User: How does a small helical protein grip a surface where greasy side chains sit among polar and charged ones? The target is a DUF1652 domain-containing protein from an unclassified Pseudomonas, and the binder is an 86-residue minibinder.

Target sequence: MFLSALELRNIIESSFLPKRCQCTLSPELSMTVKVYADSQTDNLDLFVTGIDASGLNGCREINELVAQLRTRQHQPHPMDFQPQPRMSKAL

Starting binder: SNEEEEDNLILLAYARLLRAKSEEERIEAFRRFFREVGKVEEVSEEVVRRFYNEFLKETGGKYRVSFDEFLSIMKPLVRIFKEELQ

Backbone model:
Amino acid sequence: MFLSALELRNIIESSFLPKRCQCTLSPELSMTVKVYADSQTDNLDLFVTGIDASGLNGCREINELVAQLRTRQHQPHPMDFQPQPRMSKAL
Amino acid sequence: SNEEEEDNLILLAYARLLRAKSEEERIEAFRRFFREVGKVEEVSEEVVRRFYNEFLKETGGKYRVSFDEFLSIMKPLVRIFKEELQ
């Protein structure tokens, strides 16, 4: 399955509804995700950089990314993405 | 696997739904999805609209929901749809 850059950004941004989310994607497929704490300010709930988007081609990969990002919410300072190894059991 | 294929089809339907600019485009995204997941050439407009309306009922009329919510709603609907094909 192939997603356009726009489709991928929309999926990631919508995964954090109702919170406002800005997802950007570089030509090198490096993704940055900002999740805002509320609609009235630019205070961040999450700010992750350096996500390798080249492998985000399916539901499993996208779900894993979103789950990892959600575990990092409430970390408003820029952080390089540190993917966790996939577990076959619940964490 | 068939479960992974189904999930990827749901993801593609979600991407189409997010890009849609009208209710008719959203219904077309559903029609295409049910053709793909059911492996059929056609799905009647009546069936497509019924499942689209059931989706909206589950979301309280919202068509922009998180992918987690979309997936959780669509998997039971796919099961019902496949049962009706038999």

Model: It has to cover nonpolar groups without stranding polar ones away from water. The binder approaches this largely helical site with its first and fourth helices and the loop before the fourth. All structures and binding outcomes here are computed, not measured. Each round mutates the current lead, the best binder so far, which is initially the starting design.

User: If Asp7Lys and Val65Ile were made, would binding suffer?

Model: Yes, predicted binding suffers badly. The binder's Asp7, in helix 1, rests against the target's Cys59, while its loop residue Val65 grazes the target's Ser14 and Leu17. The variant cannot be placed reliably, so the charge reversal and the larger loop residue both remain suspects.

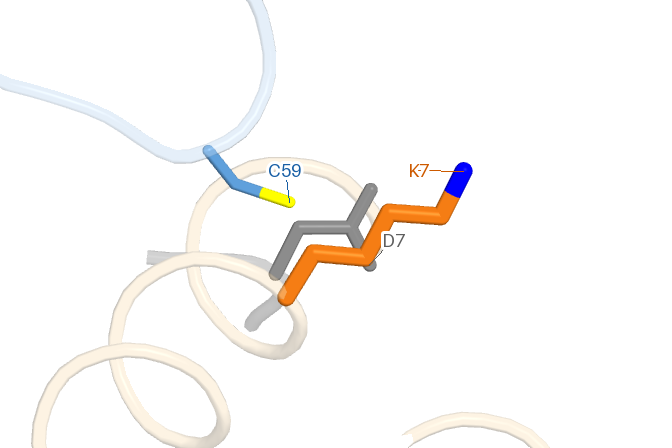
Asp7Lys beside the target's Cys59, with the old side chain gray, the new one orange and target residues blue. Throughout, dashed lines are the polar contacts of just the one model drawn; the text goes by what most predictions agree on, which may be fewer bonds.

User: Does a Val65Met and Phe67Thr variant lose or gain affinity?

Model: It loses predicted affinity. Phe67, in helix 4, lies against the target's Cys59 and Asn63; threonine instead hydrogen-bonds to Asn63, and Met65 makes a backbone hydrogen bond to the target's Ser14. Meanwhile the binder's Leu11 loses the target's Gly58 and Ile62, and its Ser66 loses the target's Ser15. The new bonds apparently cannot repay the lost packing.

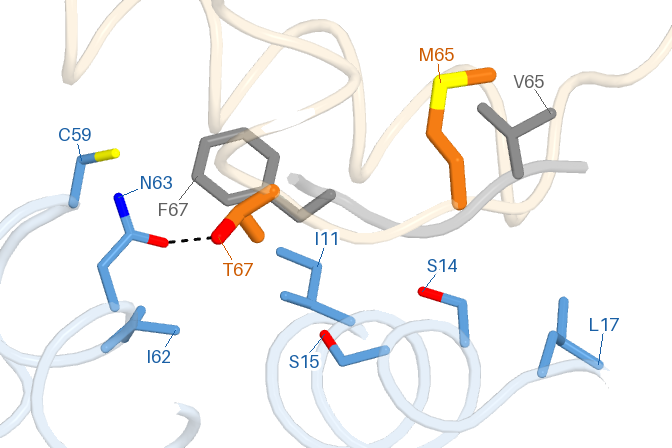
Phe67Thr and Val65Met with target residues including Ser14, Cys59 and Asn63.

User: Would Ala15Val with Ile27Leu likely compromise the hold?

Model: Yes, the modelled hold weakens. Ala15, in helix 1, touches the target's Glu7, and valine also reaches the target's Ile11. Position 27, in helix 2, has no lasting target contact either way. The contacts don't explain the loss, though valine's branching is generally less comfortable in a helix.

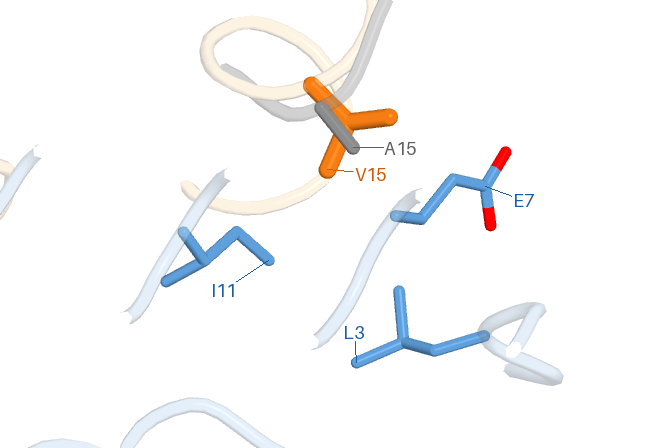
Ala15Val near the target's Leu3, Glu7 and Ile11.

User: Would binding suffer with Ala15Asp and Arg19Thr?

Model: Yes, severely, by prediction. The binder's Ala15 and Arg19, a helical turn apart, both meet the target's Glu7, the arginine through a salt bridge. No dependable complex emerges for the variant. Adding an acid beside that glutamate while removing a positive charge plausibly causes repulsion.

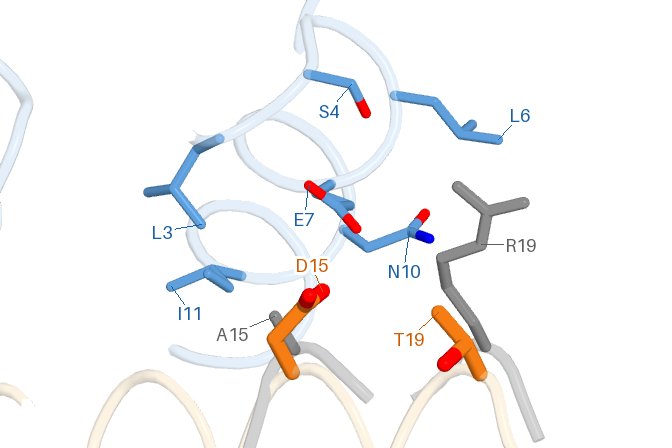
Ala15Asp and Arg19Thr with target residues including Glu7, Asn10 and Ile11.

User: Do Asn8Met and Asp68Leu lose or gain affinity?

Model: They bring a large predicted loss. Asn8, in helix 1, touches the target's Met1 and hydrogen-bonds to the backbone of its Cys59. Asp68, in helix 4, forms a salt bridge with the target's Arg70. The variant's position is uncertain, but neither nonpolar replacement could reproduce those polar links.

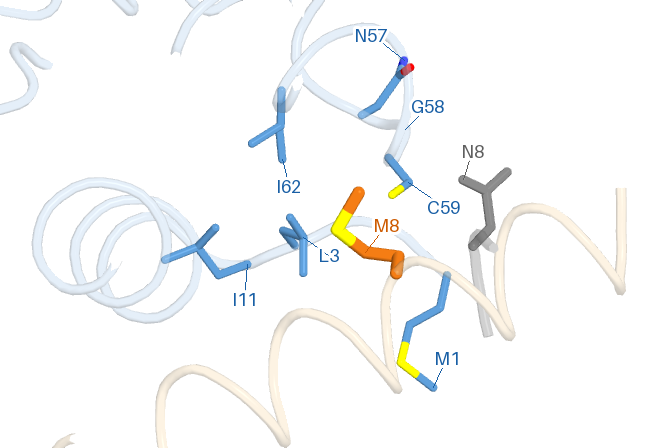
Asn8Met near target residues including Met1, Gly58 and Cys59.

User: Are Arg19Ile and Phe67Tyr likely to compromise the hold?

Model: Yes, it is expected to loosen. Isoleucine cannot keep the salt bridge to the target's Glu7, and tyrosine adds a hydroxyl to the ring that meets the target's Cys59 and Asn63. Without a trustworthy bound arrangement, neither can be singled out.

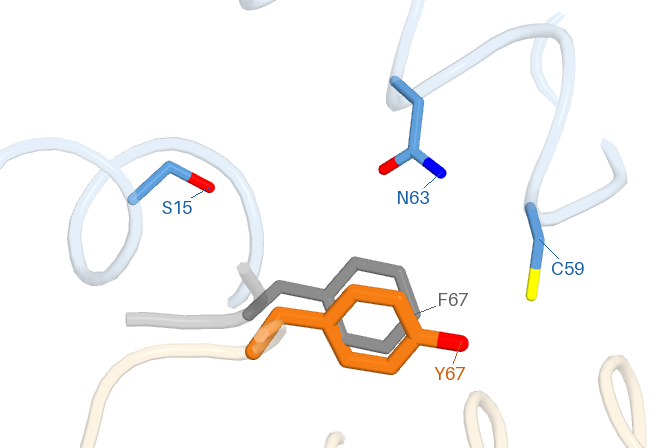
Phe67Tyr beside the target's Ser15, Cys59 and Asn63.

User: If Leu11Asp and Asp68Tyr were made, would binding suffer?

Model: Yes, computed binding falls sharply. The binder's Leu11, in helix 1, nestles among the target's Met1, Ile11, Gly58, Cys59 and Ile62. The variant has no settled placement, but burying a charge in that greasy patch is probably costly. Tyrosine also forfeits the salt bridge to the target's Arg70.

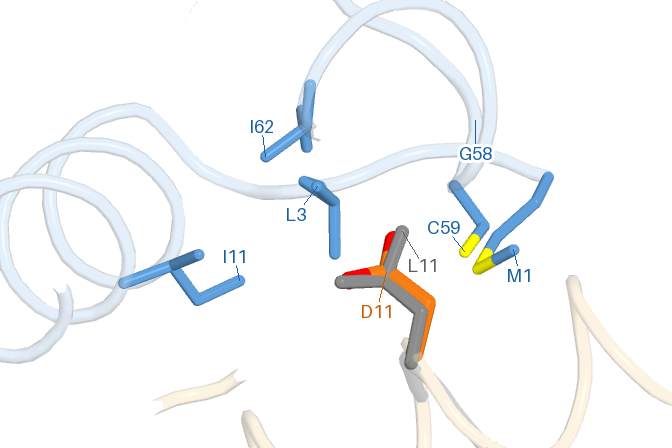
Leu11Asp, laid onto the earlier design's pose, near target residues including Ile11, Cys59 and Ile62.

User: Is affinity lost or gained with Asp7Asn and Arg64Phe?

Model: It is predicted to be lost. Asparagine keeps the size of Asp7, beside the target's Cys59, but drops its charge. Phenylalanine removes the side chain with which the loop's Arg64 can hydrogen-bond to the target's Ser14. The variant's placement is too uncertain to show which matters.

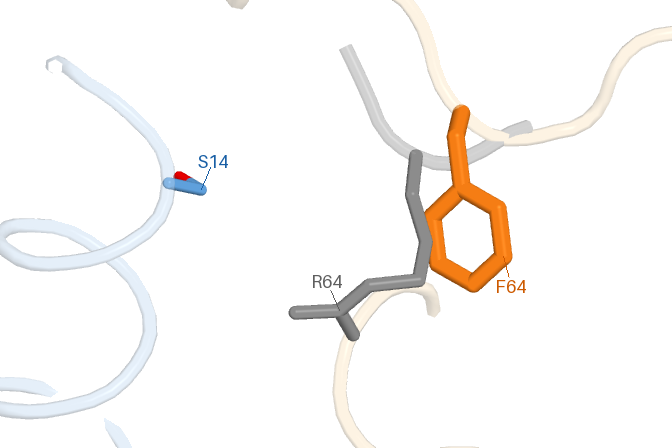
Arg64Phe beside the target's Ser14.

User: Would Asn8Leu and Ala15Asn compromise the hold?

Model: Very likely; the modelled hold is much weaker. Leucine's side chain cannot hydrogen-bond to the backbone of the target's Cys59, and asparagine brings polar bulk where alanine fits against the target's Glu7. Either could contribute, and no reliable complex is available to separate them.

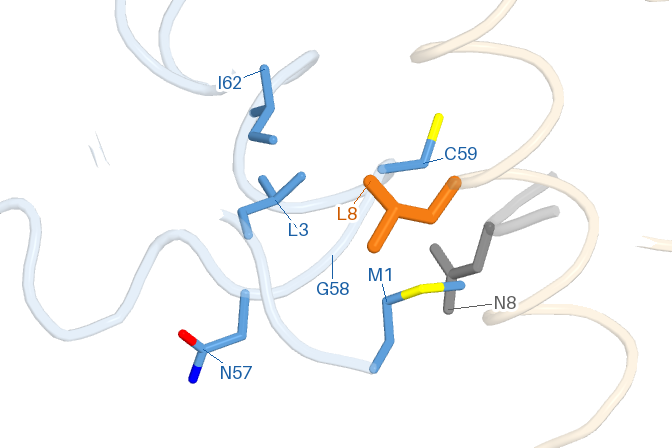
Asn8Leu near target residues including Met1, Cys59 and Ile62.

User: Would binding suffer from Leu12Met and Arg19Gln?

Model: No, predicted binding improves, and this variant becomes the current lead. In helix 1, Leu12 touches the target's Met1, whereas the longer, flexible methionine lies against its Phe2 and Leu3. Gln19 gives up the salt bridge and only brushes the target's Leu6, Glu7 and Asn10. That bridge therefore seems dispensable, and better packing at position 12 may account for the gain, though neither mutation is tested alone.

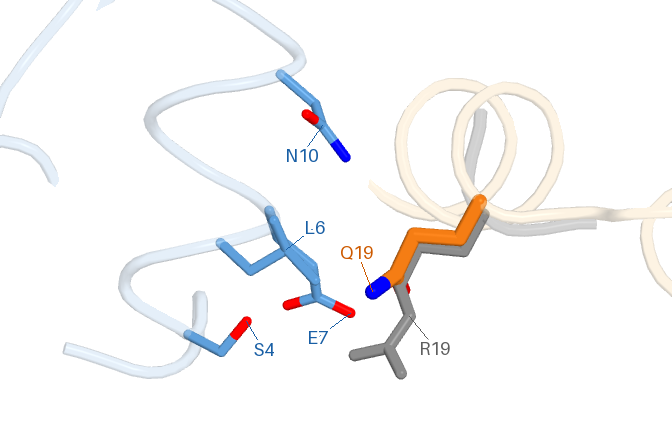
Arg19Gln near the target's Ser4, Leu6, Glu7 and Asn10.

User: Does Leu11Ala with Gln19Glu lose or gain affinity against that lead?

Model: It loses a great deal of predicted affinity. Alanine is too short to fill leucine's place among the target's Ile11, Gly58, Cys59 and Ile62, and glutamate puts a negative charge near the target's Glu7. A cavity and repulsion are both plausible, although the variant's position is unresolved.

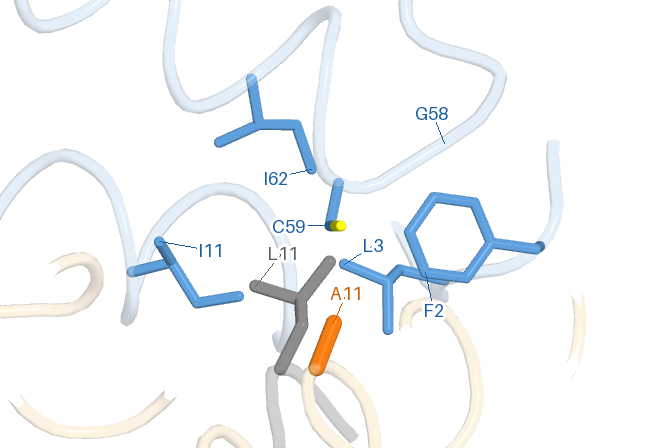
Leu11Ala with target residues including Ile11, Cys59 and Ile62.

User: Would Ser66Tyr and Leu71Phe likely compromise the hold?

Model: Yes, the computed hold weakens greatly. The loop's Ser66 sits against the target's Ser15, and Leu71, in helix 4, skims the target's Asn63. The variant finds no convincing fit, perhaps because the aromatic rings need more room than these spots offer.

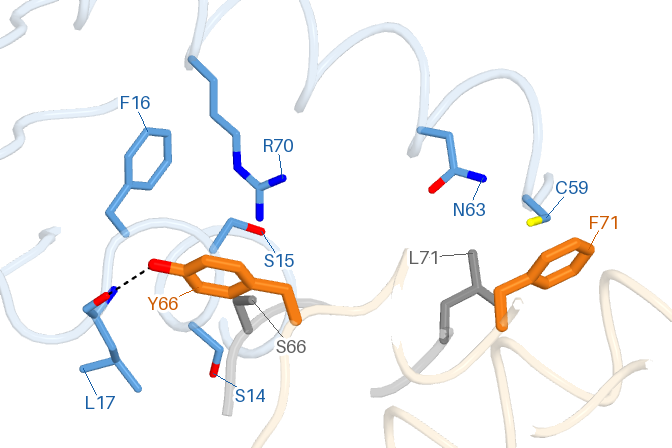
Ser66Tyr and Leu71Phe with target residues including Ser15, Leu17 and Asn63.

User: If Leu18Met and Gln19Leu were made, would binding suffer?

Model: Yes, it is predicted to decline. Leu18, in helix 1, spans the target's Asn10, Ile11 and Ser14, but methionine keeps only Ser14. Leu19 settles more closely than glutamine against the target's Leu6, Glu7 and Asn10. Covering that partly polar edge apparently doesn't make up for losing contact with the target's Ile11.

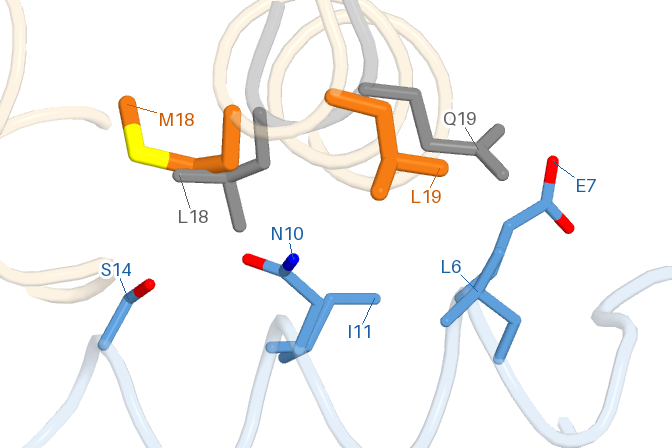
Leu18Met and Gln19Leu beside the target's Leu6, Glu7, Asn10, Ile11 and Ser14.

User: Do Phe67Ser and Asp68Glu cost affinity or add it?

Model: They carry a heavy predicted cost. Serine removes the ring that covers the target's Cys59 and Asn63. Glutamate keeps the charge that pairs with the target's Arg70, but on a longer arm. The missing ring is the likelier culprit, though the variant's placement is too doubtful to confirm it.

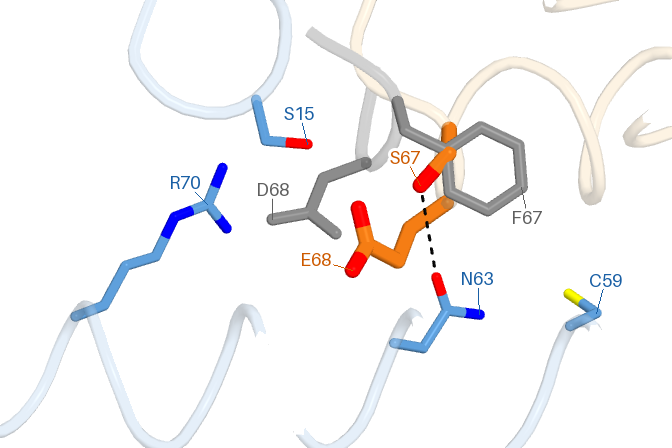
Phe67Ser and Asp68Glu near the target's Ser15, Cys59, Asn63 and Arg70.

User: Would Leu11Phe with Arg64Lys compromise the hold?

Model: Yes, the expected hold is far weaker. In the current lead Arg64 only grazes the target's Leu17, and lysine preserves its charge. Leu11 is enclosed by the target's Ile11, Gly58, Cys59 and Ile62, where a rigid ring may not fit. That is an inference, since no credible complex emerges.

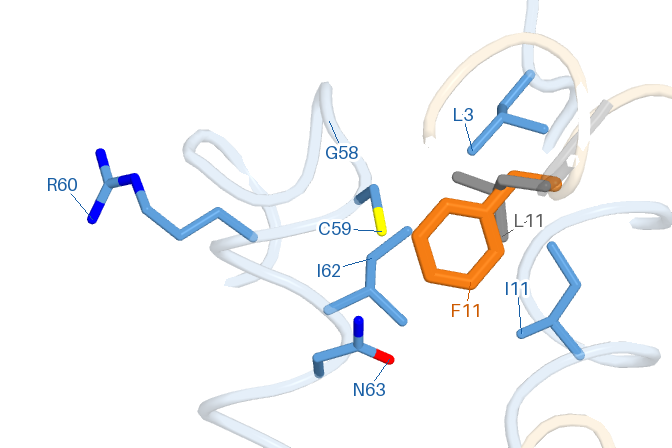
Leu11Phe among target residues including Ile11, Gly58, Cys59 and Ile62.

User: With Met12Tyr and Lys75Arg, would binding suffer?

Model: No, modelled binding improves, making this the current lead. Methionine lies against the target's Phe2 and Leu3; tyrosine meets its Met1 and Leu3 and hydrogen-bonds to the backbones of its Met1 and Asn57. A ring with a polar tip seems to suit this mix of greasy side chains and available backbone. Position 75, in helix 4, has no persistent target contact before or after, so tyrosine is the more direct explanation, though an unproven one.

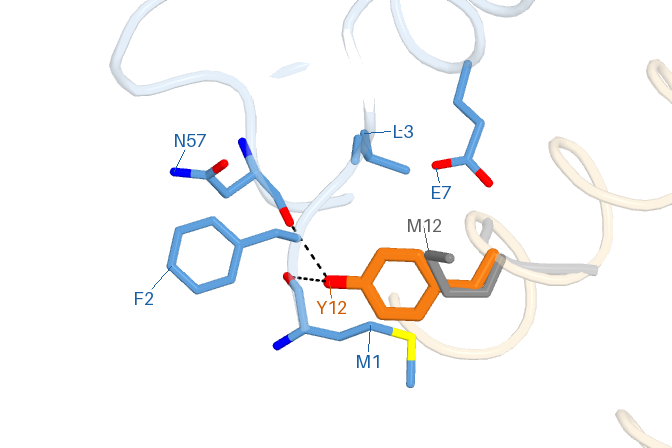
Met12Tyr with the target's Met1, Phe2, Leu3, Glu7 and Asn57.

User: Does an Asn8His and Leu11Gly variant lose or gain affinity?

Model: Predicted affinity drops steeply, and the variant cannot be positioned with any assurance. Histidine may not match asparagine's hydrogen bond to the backbone of the target's Cys59. Glycine removes the side chain that meets the target's Ile11 and Ile62, and it tends to destabilize helices.

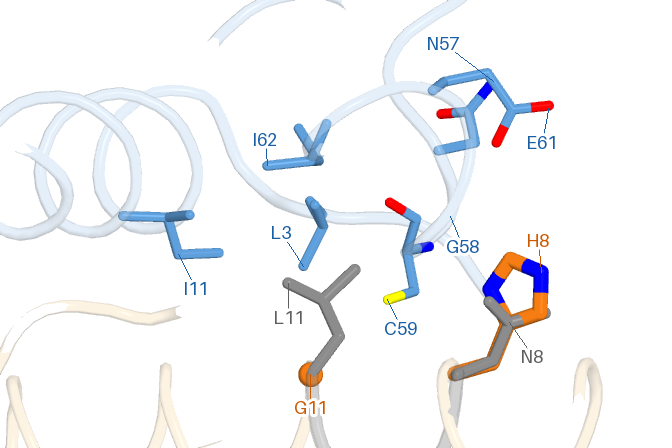
Leu11Gly and Asn8His, laid onto the earlier design's pose, near target residues including Ile11, Cys59 and Ile62.

User: Would Arg64Ile and Ser66Pro likely compromise the hold?

Model: Unlikely; the computed hold tightens, and this becomes the current lead. Arg64 only skims the target's Ser14 and Leu17, whereas isoleucine presses against Leu17. Proline keeps serine's contact with the target's Ser15, adds Leu17 and may stiffen the binder's loop. Together they seem to give that leucine compact nonpolar partners. The gain comes despite losses elsewhere: the binder's Glu4 salt bridge to the target's Arg60, its Tyr12 hydrogen bond to the target's Asn57, and its Ala15 contact with the target's Ile11.

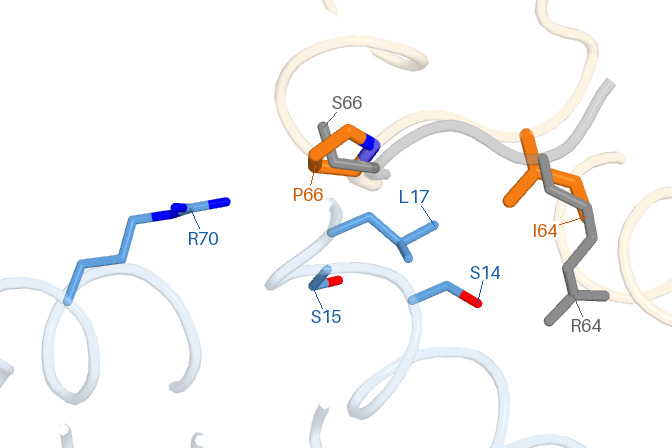
Ser66Pro and Arg64Ile beside the target's Ser14, Ser15, Leu17 and Arg70.

User: If Glu4Gln and Tyr14Lys were made, would binding suffer?

Model: Yes, predicted binding weakens. In helix 1, position 4 grazes the target's Arg60 and position 14 touches the target's Ile11, before and after. The binder's Leu18 loses the target's Ser14, but its Leu11 gains the target's Leu3, and its Phe67 gains the target's Ile11 and a backbone hydrogen bond to Ser15. These shifts don't clearly explain the result; lysine may cover isoleucine less well than a ring does.

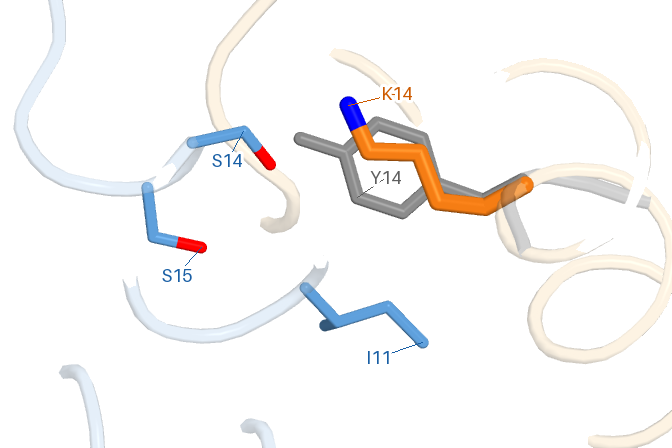
Tyr14Lys near the target's Ile11, Ser14 and Ser15.

User: Which design comes out best overall?

Model: The lead carrying Leu12Tyr, Arg19Gln, Arg64Ile, Ser66Pro and Lys75Arg. Its predicted binding is far better than the starting design's, and its interface is modelled with confidence.

Final binder: SNEEEEDNLILYAYARLLQAKSEEERIEAFRRFFREVGKVEEVSEEVVRRFYNEFLKETGGKYIVPFDEFLSIMRPLVRIFKEELQ

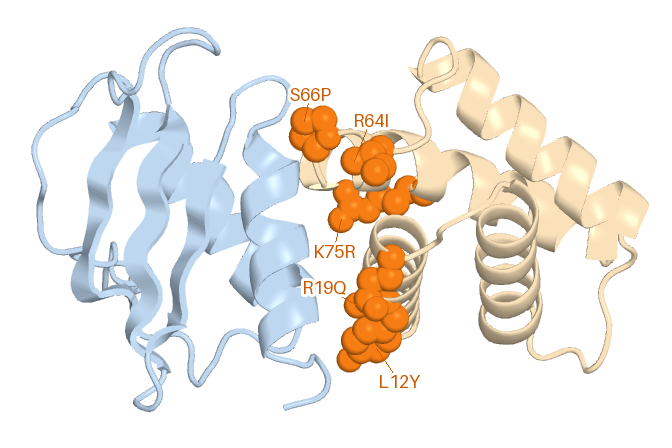
The whole final complex, with the target pale blue, the binder pale orange and side chains that differ from the start as orange spheres.

User: What does this target want from a binder?

Model: The predictions favor a closely fitted nonpolar core. The binder's Leu11 sits among the target's Ile11, Gly58, Cys59 and Ile62, and every variant making it smaller, charged or aromatic fares far worse. The binder's Tyr14 and Leu18 also cover the target's Ile11, while its Phe67 and Leu71 cover the target's Cys59. At the edges, the predictions favor tyrosine at position 12 against the target's Leu3, and compact isoleucine and proline at 64 and 66 against its Leu17.

They also favor keeping the binder's Asp7 beside the target's Cys59, its Asn8 bonded to that cysteine's backbone, and its Asp68 paired with the target's Arg70. Position 15 does best as a small alanine, and position 19 tolerates neutral glutamine. Because mutations come in pairs, each preference is an inference. On that evidence, avoid acids facing the target's Glu7, aromatic bulk at 64 and 66, and trading core packing for extra hydrogen bonds.